The binding site on this DUF7264 domain-containing protein from Tsukamurella poses a problem of mixed chemistry. Its strands expose aromatic and small aliphatic side chains right beside charged ones, and its loops add both acids and bases. A binder, here an antibody Fv, has to cover the nonpolar surface while accommodating the charges around it. The structures and binding effects that follow are model predictions, and experiments might show otherwise.

Target sequence: MSSPLGGGATLLTHRPVKAVIEVYPGQDMEFFLEVPAGGDPWPAGTSAELRFYASAADDAAVLATVMLEVPATGEHIYGRMESADLANLPDRAVFAVYASLPTAPTTDYLIVTGVTKPGKRG

Starting heavy and light variable domains: VH: QVQLVESGGGVVQPGRSLRLSCAASGFTFSVSWMHWVRQAPGKGLEWVAVIIDVGDGKSYIESVKGRFTISRDNSKNTLYLQMNSLRVEDTAVYYCALDRNKIFPSMSNWGQGTLVTVSS VL: DVVMTQSPLSLAVTLGQPASISCRSTQSLELFEGVTALNWFQQRPGQSPRRLIYKVSDRSSGVPDRFSGSESGTDFTLKISRVEAEDVGLYYCMQGLTLLPTFGQGTKVEIK

Co-folded model of the target and the binder:
């Protein structure tokens, strides 16, 4: 997934960014959420998690969880998921990205939501 | 069968504290999102706080920040609301609510409520 | 902040007739394609709320099919096709777009 999102502070607005993750068979996936030039970095101590669900319905199973890397500089959020784990996701699995800021108490934000889709083949 | 039972309400003077409990059963508590919602007498519903299963992350309505703390004990299947520095405007029936949907707040199941009255 | 505005605030309906309650959001509640975070709740006299509908139109388990929900942009509608005596009470919409959900003011439904 690639998206030109605003800085960390901008991503903490009132609504999550809508996104799509394209899944290509046999390929690892890199999730990369970059703070654009001039945007505010994520505060030091921020953690983030990418989570996949079977659907948006009640009782939908959590299919996978990816702990995301947020460097101390706060310049991006990064994660990787191997092709074997991606193969377990159905078409149109639902995903969400959560950021946890190191406030007292810890403040969580839902910053990205979306669905997976099969990638287009050439 | 989902069951949610609140307790700990009562009559207290302004400035005092109360701790509400919500005993839960019939679902996997540790990975659920849980809410407190309140309703002042004769008034509408007001969301108060949520605890989610991502790092025990919490969110609160602005009027209670710094005074109320949502927490849970997964070994006891119990949700808590610690209410400090209570004000007359905190008088309400307090409900706990469960999200069976873990993507967005939807409050699929509710308890029966516990009354908190703050008066001099 | 997402503000939810209900209309009417009070509705008197003849038993067996349809009822319609509107709710408007100050912004889109679409999380992503096919998922809009709008919920409807019923609170019968003296009881706690129960969820009727989530995702605009999905009925909760055990909710009769006379209850339906729809959307048009930021306007949402709860319909009761034939009002029954047990449908008396308060009805609320709620947005779940963020981890700061907000309710509408409520609509009181009564039999005239």
């Amino acid at each position: 997934m690639s998206s030109p999102l605003g800085g960390g502070a901008t991503l903490l607005t009132h609504r999550p960014v809508k996104a799509v993750i394209e899944v290509y068979p046999g390929q690892d996936m890199e999730f990369f959420l970059e703070v654009p030039a001039g945007g505010d970095p994520w505060p030091a101590g921020t953690s983030a998690e990418l989570r996949f669900y079977a659907s948006a319905a009640d009782d939908a199973a959590v299919l996978a969880t990816v702990m995301l890397e947020v460097p101390a500089t706060g310049e991006h959020i990064y994660g990787r998921m191997e092709s074997a784990d991606l193969a377990n996701l159905p078409d149109r699995a639902v995903f969400a990205v959560y950021a946890s800021l190191p406030t007292a108490p810890t403040t969580d934000y839902l910053i990205v939501t979306g669905v997976t889709k099969p990638g287009k083949r050439g | 069968q989902v069951q949610l039972v609140e307790s700990g309400g009562g009559v207290v003077q302004p400035g005092r504290s109360l701790r509400l409990s919500c005993a839960a059963s019939g679902f996997t508590f540790s990975v659920s999102w849980m809410h407190w919602v309140r309703q002042a007498p004769g008034k509408g519903l007001e969301w108060v706080a949520v605890i989610i299963d991502v790092g025990d992350g919490k969110s609160y309505i602005e009027s209670v920040k710094g005074r109320f703390t949502i927490s849970r004990d997964n070994s006891k299947n119990t949700l808590y609301l610690q209410m400090n520095s209570l004000r007359v405007e905190d008088t309400a029936v307090y409900y706990c609510a469960l999200d069976r949907n873990k993507i967005f707040p939807s409050m699929s199941n509710w308890g029966q409520g516990t009354l908190v009255t703050v008066s001099s | 902040d997402v503000v939810m505005t209900q209309s009417p605030l009070s509705l008197a309906v003849t038993l067996g007739q349809p009822a319609s309650i509107s709710c408007r959001s100050t912004q889109s509640l679409e999380l992503f394609e096919g998922v809009t975070a709008l919920n409807w709740f019923q609170q019968r006299p003296g009881q706690s709320p129960r969820r009727l509908i989530y995702k605009v139109s999905d009925r909760s388990s055990g909710v009769p099919d006379r209850f339906s929900g729809s959307e048009s942009g930021t306007d949402f509608t709860l319909k009761i096709s034939r009002v029954e005596a047990e449908d008396v009470g308060l009805y609320y919409c709620m947005q779940g777009l963020t981890l700061l959900p907000t309710f509408g003011q409520g609509t009181k439904v009564e039999i005239k």

Numbering is sequential along each chain. Binder residues are marked heavy or light, and all others belong to the target. At the start, heavy CDR-H2 lies over Glu49, Arg51 and Tyr98, CDR-H3 reaches Tyr53 and the loop from Ala56 to Asp59, and light CDR-L1 covers Val94 and Thr113 to Val115.

With methionine in place of heavy Ile103 and proline in place of light Thr98, the mutant is predicted to bind more loosely than the starting design. The methionine keeps Tyr53 and Val94 and trades Ala56 for Thr113. The proline rests on Pro16 and Leu110, where threonine made only glancing contacts, but neighbouring light Leu97 leaves Arg15 and Pro16. Proline's rigid backbone may disturb CDR-L3, though this pair cannot assign blame. Neither swap is kept.

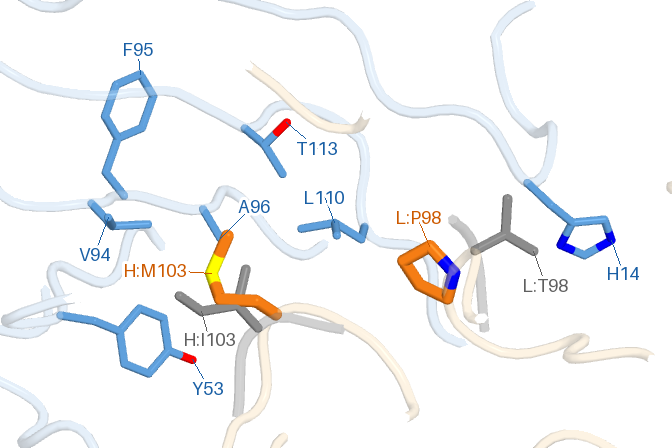
Methionine for heavy Ile103 and proline for light Thr98 near Tyr53, Val94, Leu110 and Thr113, with old side chains gray, new ones orange and target residues blue. In every panel, a dashed line is a polar contact in that particular model; only those that persist from model to model count as bonds in the text.

Phenylalanine in place of heavy Gly55 yields a tighter predicted binder. Glycine has no lasting contact, whereas the ring spreads from CDR-H2 over Ser47, Ala48, Glu49, Met67 and Ser100. Covering this unused strand surface probably explains the gain, and heavy Ile103 also acquires a backbone hydrogen bond with Tyr98. This mutant becomes the best design so far.

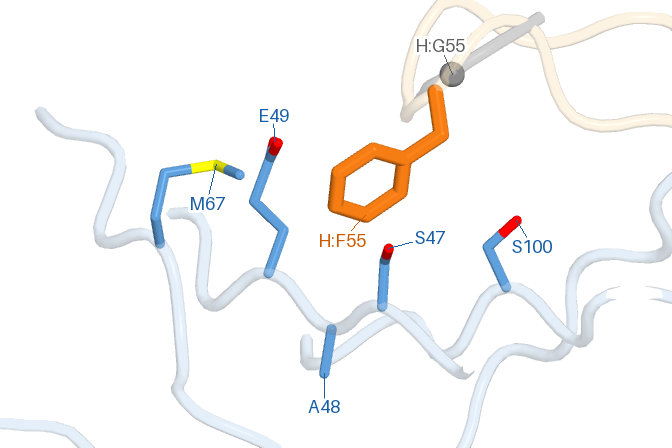
Phenylalanine for heavy Gly55, with Ser47, Ala48, Glu49, Met67 and Ser100.

The predicted outcome of serine in place of light Lys55 is a loss of binding. The CDR-L2 lysine lies against Ala56, presumably through its hydrocarbon stem, and serine seems too short to do the same. The bond from heavy Ile103 to Tyr98 also disappears. Lysine stays.

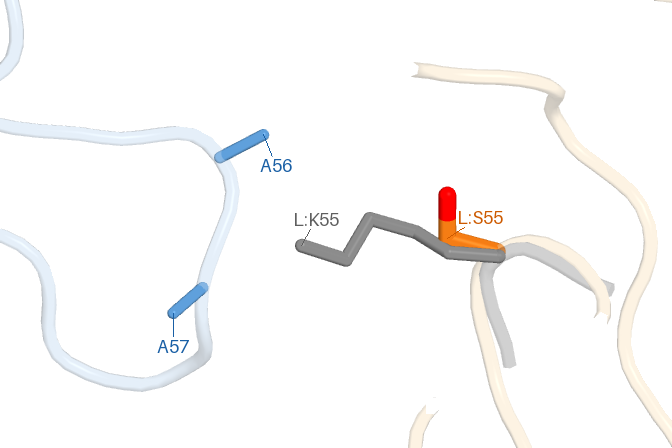
Serine for light Lys55, with Ala56 and Ala57.

With arginine in place of heavy Val54 and valine in place of light Phe32, the mutant is expected to bind far more loosely. The arginine forms salt bridges with Glu49 and Asp108 and hydrogen bonds with Ser47 and Ser100, but heavy Phe55 loses Ser47, Ala48 and Glu49. Meanwhile the smaller light residue no longer reaches Val94. New polar bonds apparently fail to repay the lost packing, and both swaps are dropped.

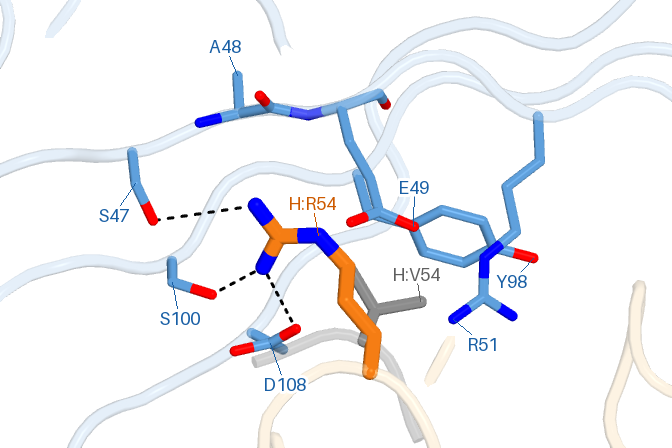
Arginine for heavy Val54, with Ser47, Glu49, Tyr98, Ser100 and Asp108.

Arginine in place of light Leu99 yields a binder computed to be about equivalent to the best design so far. It preserves leucine's contacts with Asp108 and Tyr109, adding a salt bridge to Asp108 and a backbone hydrogen bond with His14. However, heavy Lys102 comes near the like charge of Arg51, and backbone bonds from CDR-H3 to Tyr53 and Tyr98 are lost. The effects may cancel, and leucine remains.

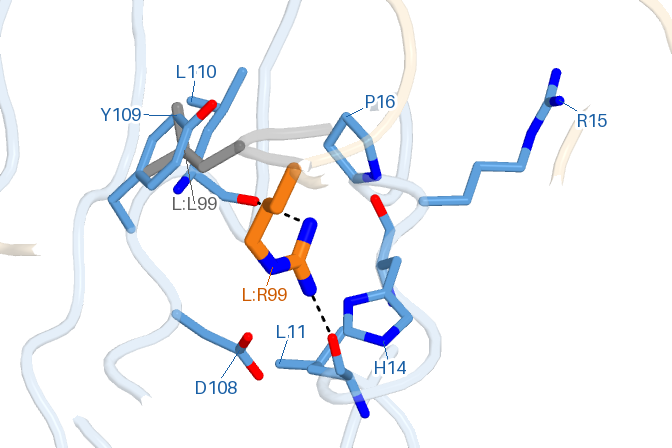
Arginine for light Leu99, with His14, Asp108 and Tyr109.

The modelled outcome of asparagine in place of light Phe32 and alanine in place of light Val35 is weaker binding. Asparagine retains Gly114 and Val115 but gives up Val94 and Thr113, while alanine only grazes Ala56, which valine covered. Both swaps remove nonpolar bulk from CDR-L1, so either could be responsible. Neither is carried forward.

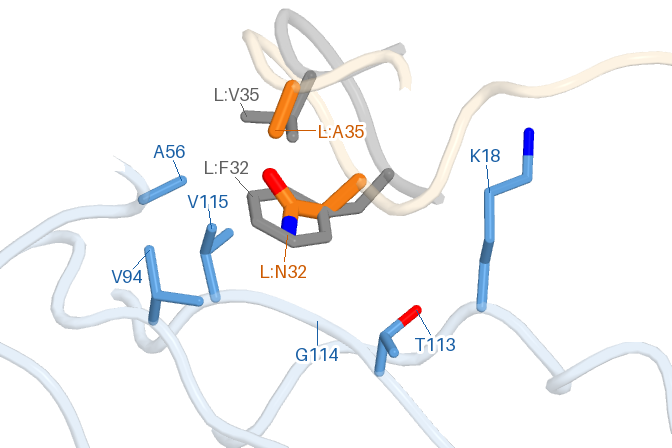
Asparagine for light Phe32 and alanine for light Val35, with Ala56, Val94, Thr113, Gly114 and Val115.

With tyrosine in place of heavy Asp53, the mutant is predicted to hold the target more loosely. Aspartate forms a salt bridge with Arg51, whereas the neutral ring merely lies against it. Losing the charge pair seems to outweigh new contacts from heavy Phe55 to Tyr98 and Ala99. Aspartate is retained.

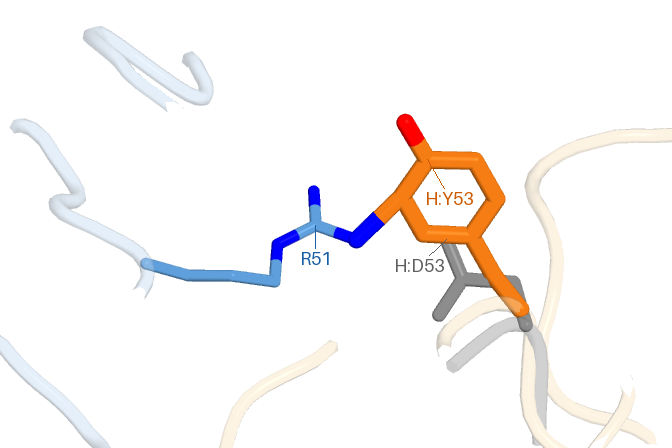
Tyrosine for heavy Asp53, with Arg51.

Tryptophan in place of heavy Arg100 yields a looser predicted binder. The indole still sits against Asp58 and Asp59, and the backbone hydrogen bond with Asp59 survives. Only the salt bridge to Asp59 goes, which suggests that this acidic loop values positive charge over bulk. Arginine stays.

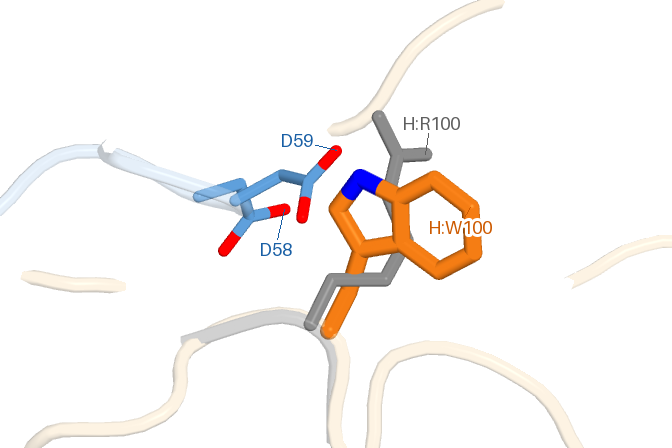
Tryptophan for heavy Arg100, with Asp58 and Asp59.

The computed outcome of methionine in place of heavy Ile103, now on its own, is a gain in binding. It releases Ala56, keeps Tyr53, Val94 and the backbone bond with Tyr98, and reaches Ala96 and Thr113. A longer, unbranched side chain plausibly fits this nonpolar patch more closely. That casts suspicion on the proline in the earlier pairing, although that mutant also lacked heavy Phe55. The methionine is carried forward.

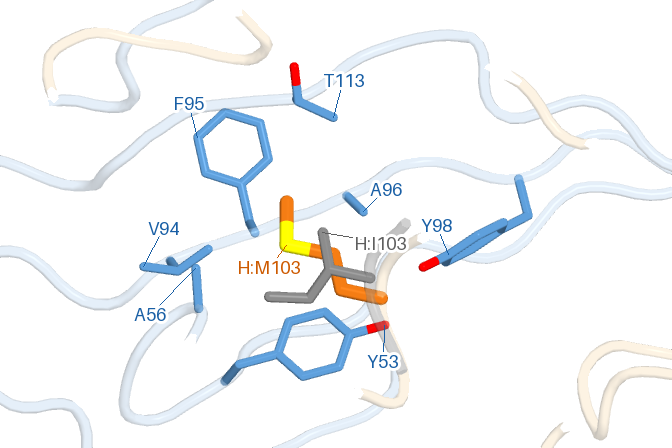
Methionine for heavy Ile103, with Tyr53, Ala56, Val94, Ala96 and Thr113.

With isoleucine in place of light Leu97 and tyrosine in place of light Thr98, predicted binding is much weaker. Isoleucine only brushes Arg15 and Pro16, where leucine was seated, and tyrosine touches His14 just as threonine did. These modest changes do not explain so large a loss. Both swaps are discarded.

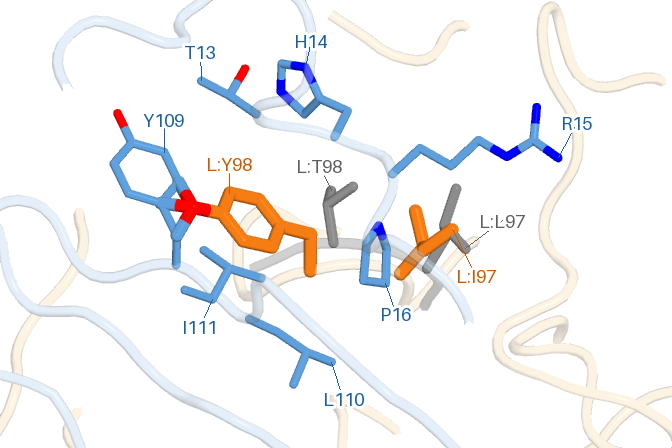
Isoleucine for light Leu97 and tyrosine for light Thr98, with His14, Arg15 and Pro16.

Glycine in place of heavy Phe55, together with glutamine in place of heavy Lys102, yields a binder expected to be looser. Glycine all but vacates the surface the ring covered. Glutamine keeps lysine's backbone bond with Tyr53, adds others with Arg51 and Tyr98, and touches Val62, but heavy Arg100 loses its salt bridge and backbone bond with Asp59. The result fits the ring's earlier benefit without isolating it, and neither swap is kept.

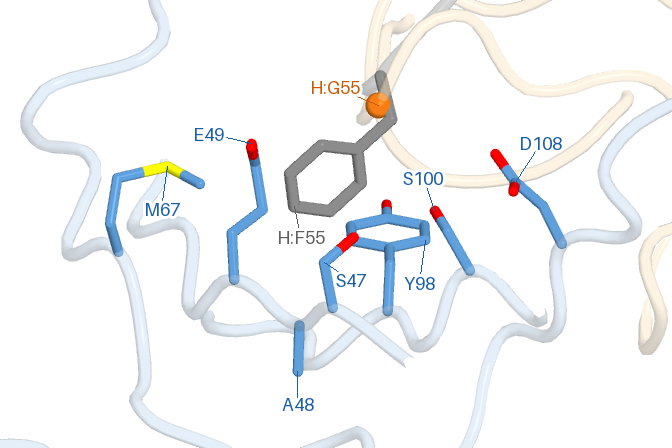
Glycine for heavy Phe55, with Ser47, Ala48, Glu49, Met67 and Ser100.

The predicted outcome of tryptophan in place of heavy Asp53 is a large loss of binding. Like tyrosine, it turns the salt bridge with Arg51 into simple packing. Heavy Phe55 also exchanges Met67 for Tyr98, and heavy Met103 loses its backbone bond with Tyr98, so the bulky ring may unsettle its neighbours. Aspartate remains.

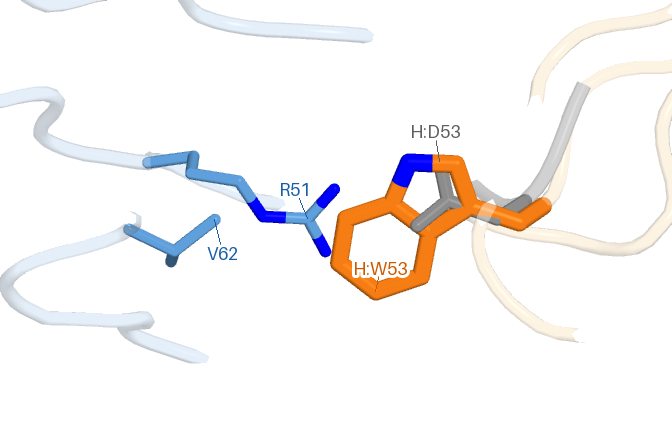
Tryptophan for heavy Asp53, with Arg51 and Val62.

With threonine in place of heavy Ser106 and valine in place of light Leu97, the mutant is predicted to bind more tightly. Threonine just grazes Asp58, where serine had no stable contact, and valine keeps Arg15 while releasing Pro16. The contacts offer no clear reason for the gain, though they suggest that light position 97 need not touch Pro16. Both swaps enter the best design so far, with neither singled out.

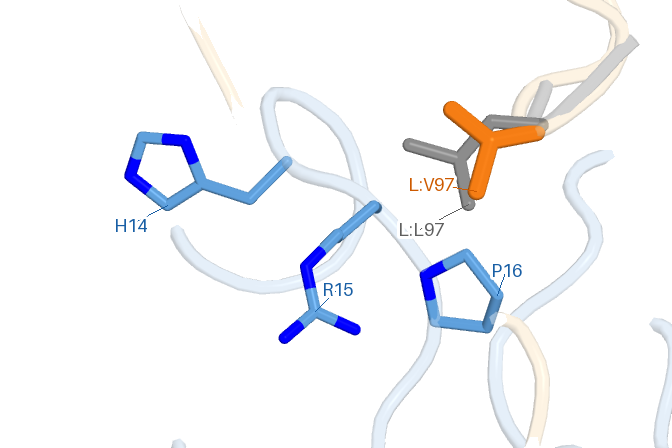
Valine for light Leu97, with His14, Arg15 and Pro16.

Tryptophan in place of heavy Asp53, combined with asparagine in place of heavy Asp99, yields a binder modelled as equivalent to the best design so far. The salt bridge with Arg51 again gives way to packing, which now extends to Val62. Heavy position 99 has no persistent target contact in either form, so any compensation from it is presumably indirect. The pair is not adopted.

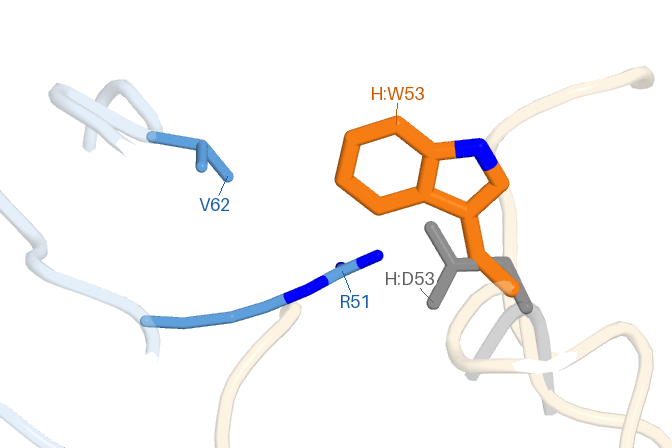
Tryptophan for heavy Asp53, with Arg51 and Val62.

The computed outcome of leucine in place of heavy Phe55 is no real change in binding. Leucine covers Ser47, Ala48, Glu49 and Ser100, and trades Met67 for Tyr98 and Ala99. This surface therefore seems to want nonpolar bulk, aromatic or otherwise. Phenylalanine stays.

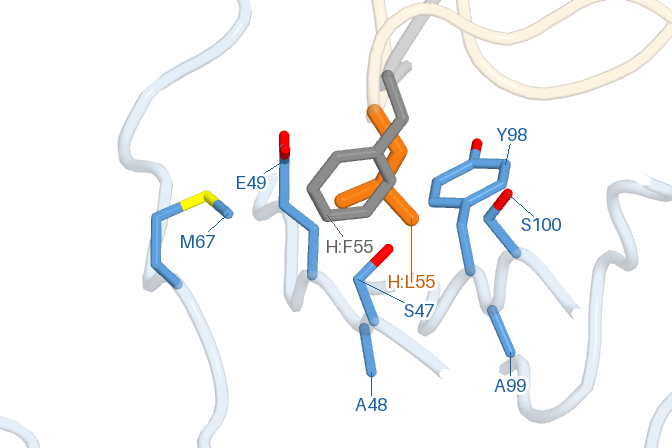
Leucine for heavy Phe55, with Ser47, Glu49, Met67, Tyr98 and Ser100.

With tryptophan in place of heavy Asp53 as the only swap, the current design is predicted to bind more loosely. The salt bridge with Arg51 is lost, the ring makes no steady contact with Val62, and heavy Phe55 leaves Met67 for Tyr98 and Ala99. By comparison, heavy Asn99 appears to have offset the cost of this same swap, by a route that remains unclear. Aspartate is kept.

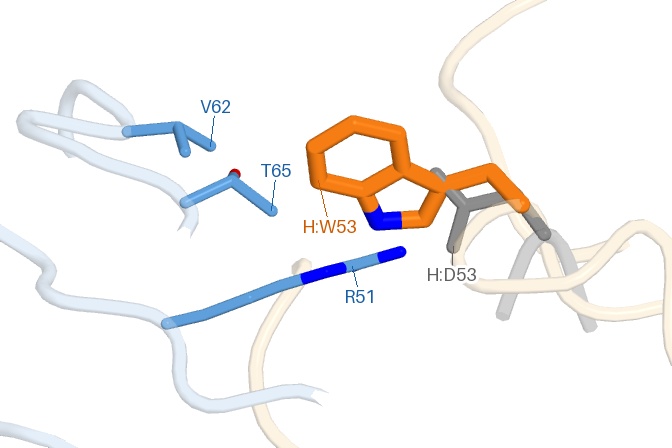
Tryptophan for heavy Asp53, with Arg51, Val62 and Thr65.

Arginine in place of heavy Lys58 yields a binder of about the same predicted strength. Lysine skims the stretch from Pro105 to Asp108, while arginine settles on Pro105 and forms a backbone hydrogen bond with Thr106. The charge is unchanged, and these peripheral contacts seem to add little. Lysine remains.

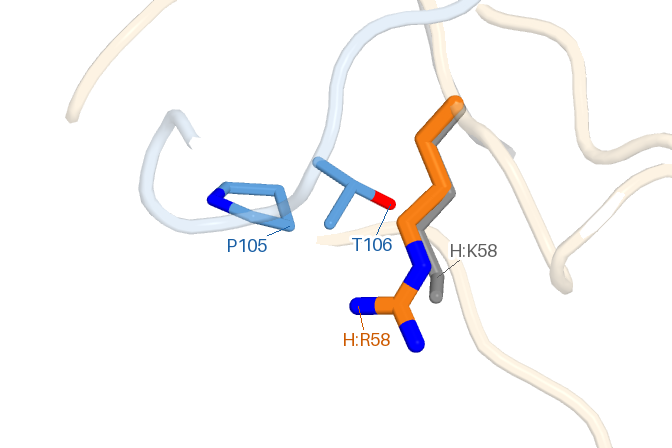
Arginine for heavy Lys58, with Pro105 and Thr106.

The best design overall carries heavy Phe55, Met103 and Thr106 with light Val97. It is predicted to bind far better than the start, through a confidently modelled interface.

Final sequences: VH: QVQLVESGGGVVQPGRSLRLSCAASGFTFSVSWMHWVRQAPGKGLEWVAVIIDVFDGKSYIESVKGRFTISRDNSKNTLYLQMNSLRVEDTAVYYCALDRNKMFPTMSNWGQGTLVTVSS VL: DVVMTQSPLSLAVTLGQPASISCRSTQSLELFEGVTALNWFQQRPGQSPRRLIYKVSDRSSGVPDRFSGSESGTDFTLKISRVEAEDVGLYYCMQGVTLLPTFGQGTKVEIK

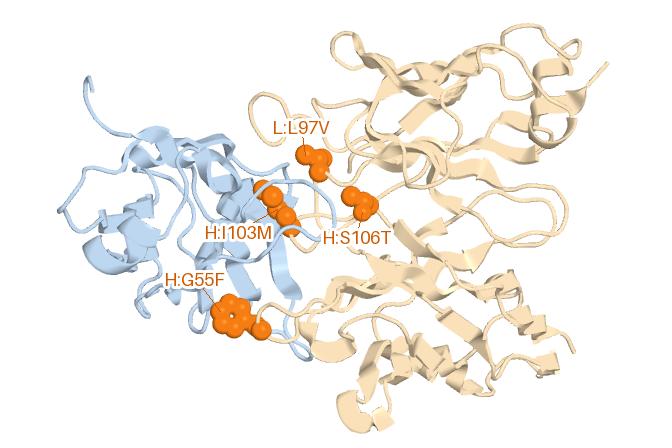
The whole final complex, with the target pale blue, the binder pale orange and side chains that differ from the start as orange spheres.

For this target, the predictions favor nonpolar cover on the strands: phenylalanine or leucine at heavy 55 over Ser47 to Glu49, and methionine at heavy 103 against Tyr53, Val94, Ala96 and Thr113. They favor keeping the charge pairs of heavy Asp53 with Arg51 and heavy Arg100 with Asp59, and the reach of light Lys55 to Ala56. Evidence from paired swaps also supports retaining heavy Val54 and light Phe32, Val35 and Thr98, and taking heavy Thr106 together with light Val97. The changes to avoid, by these predictions, are aromatic rings as lone replacements for those salt bridges, smaller side chains in CDR-L1, and new polar bonds bought at the expense of existing packing.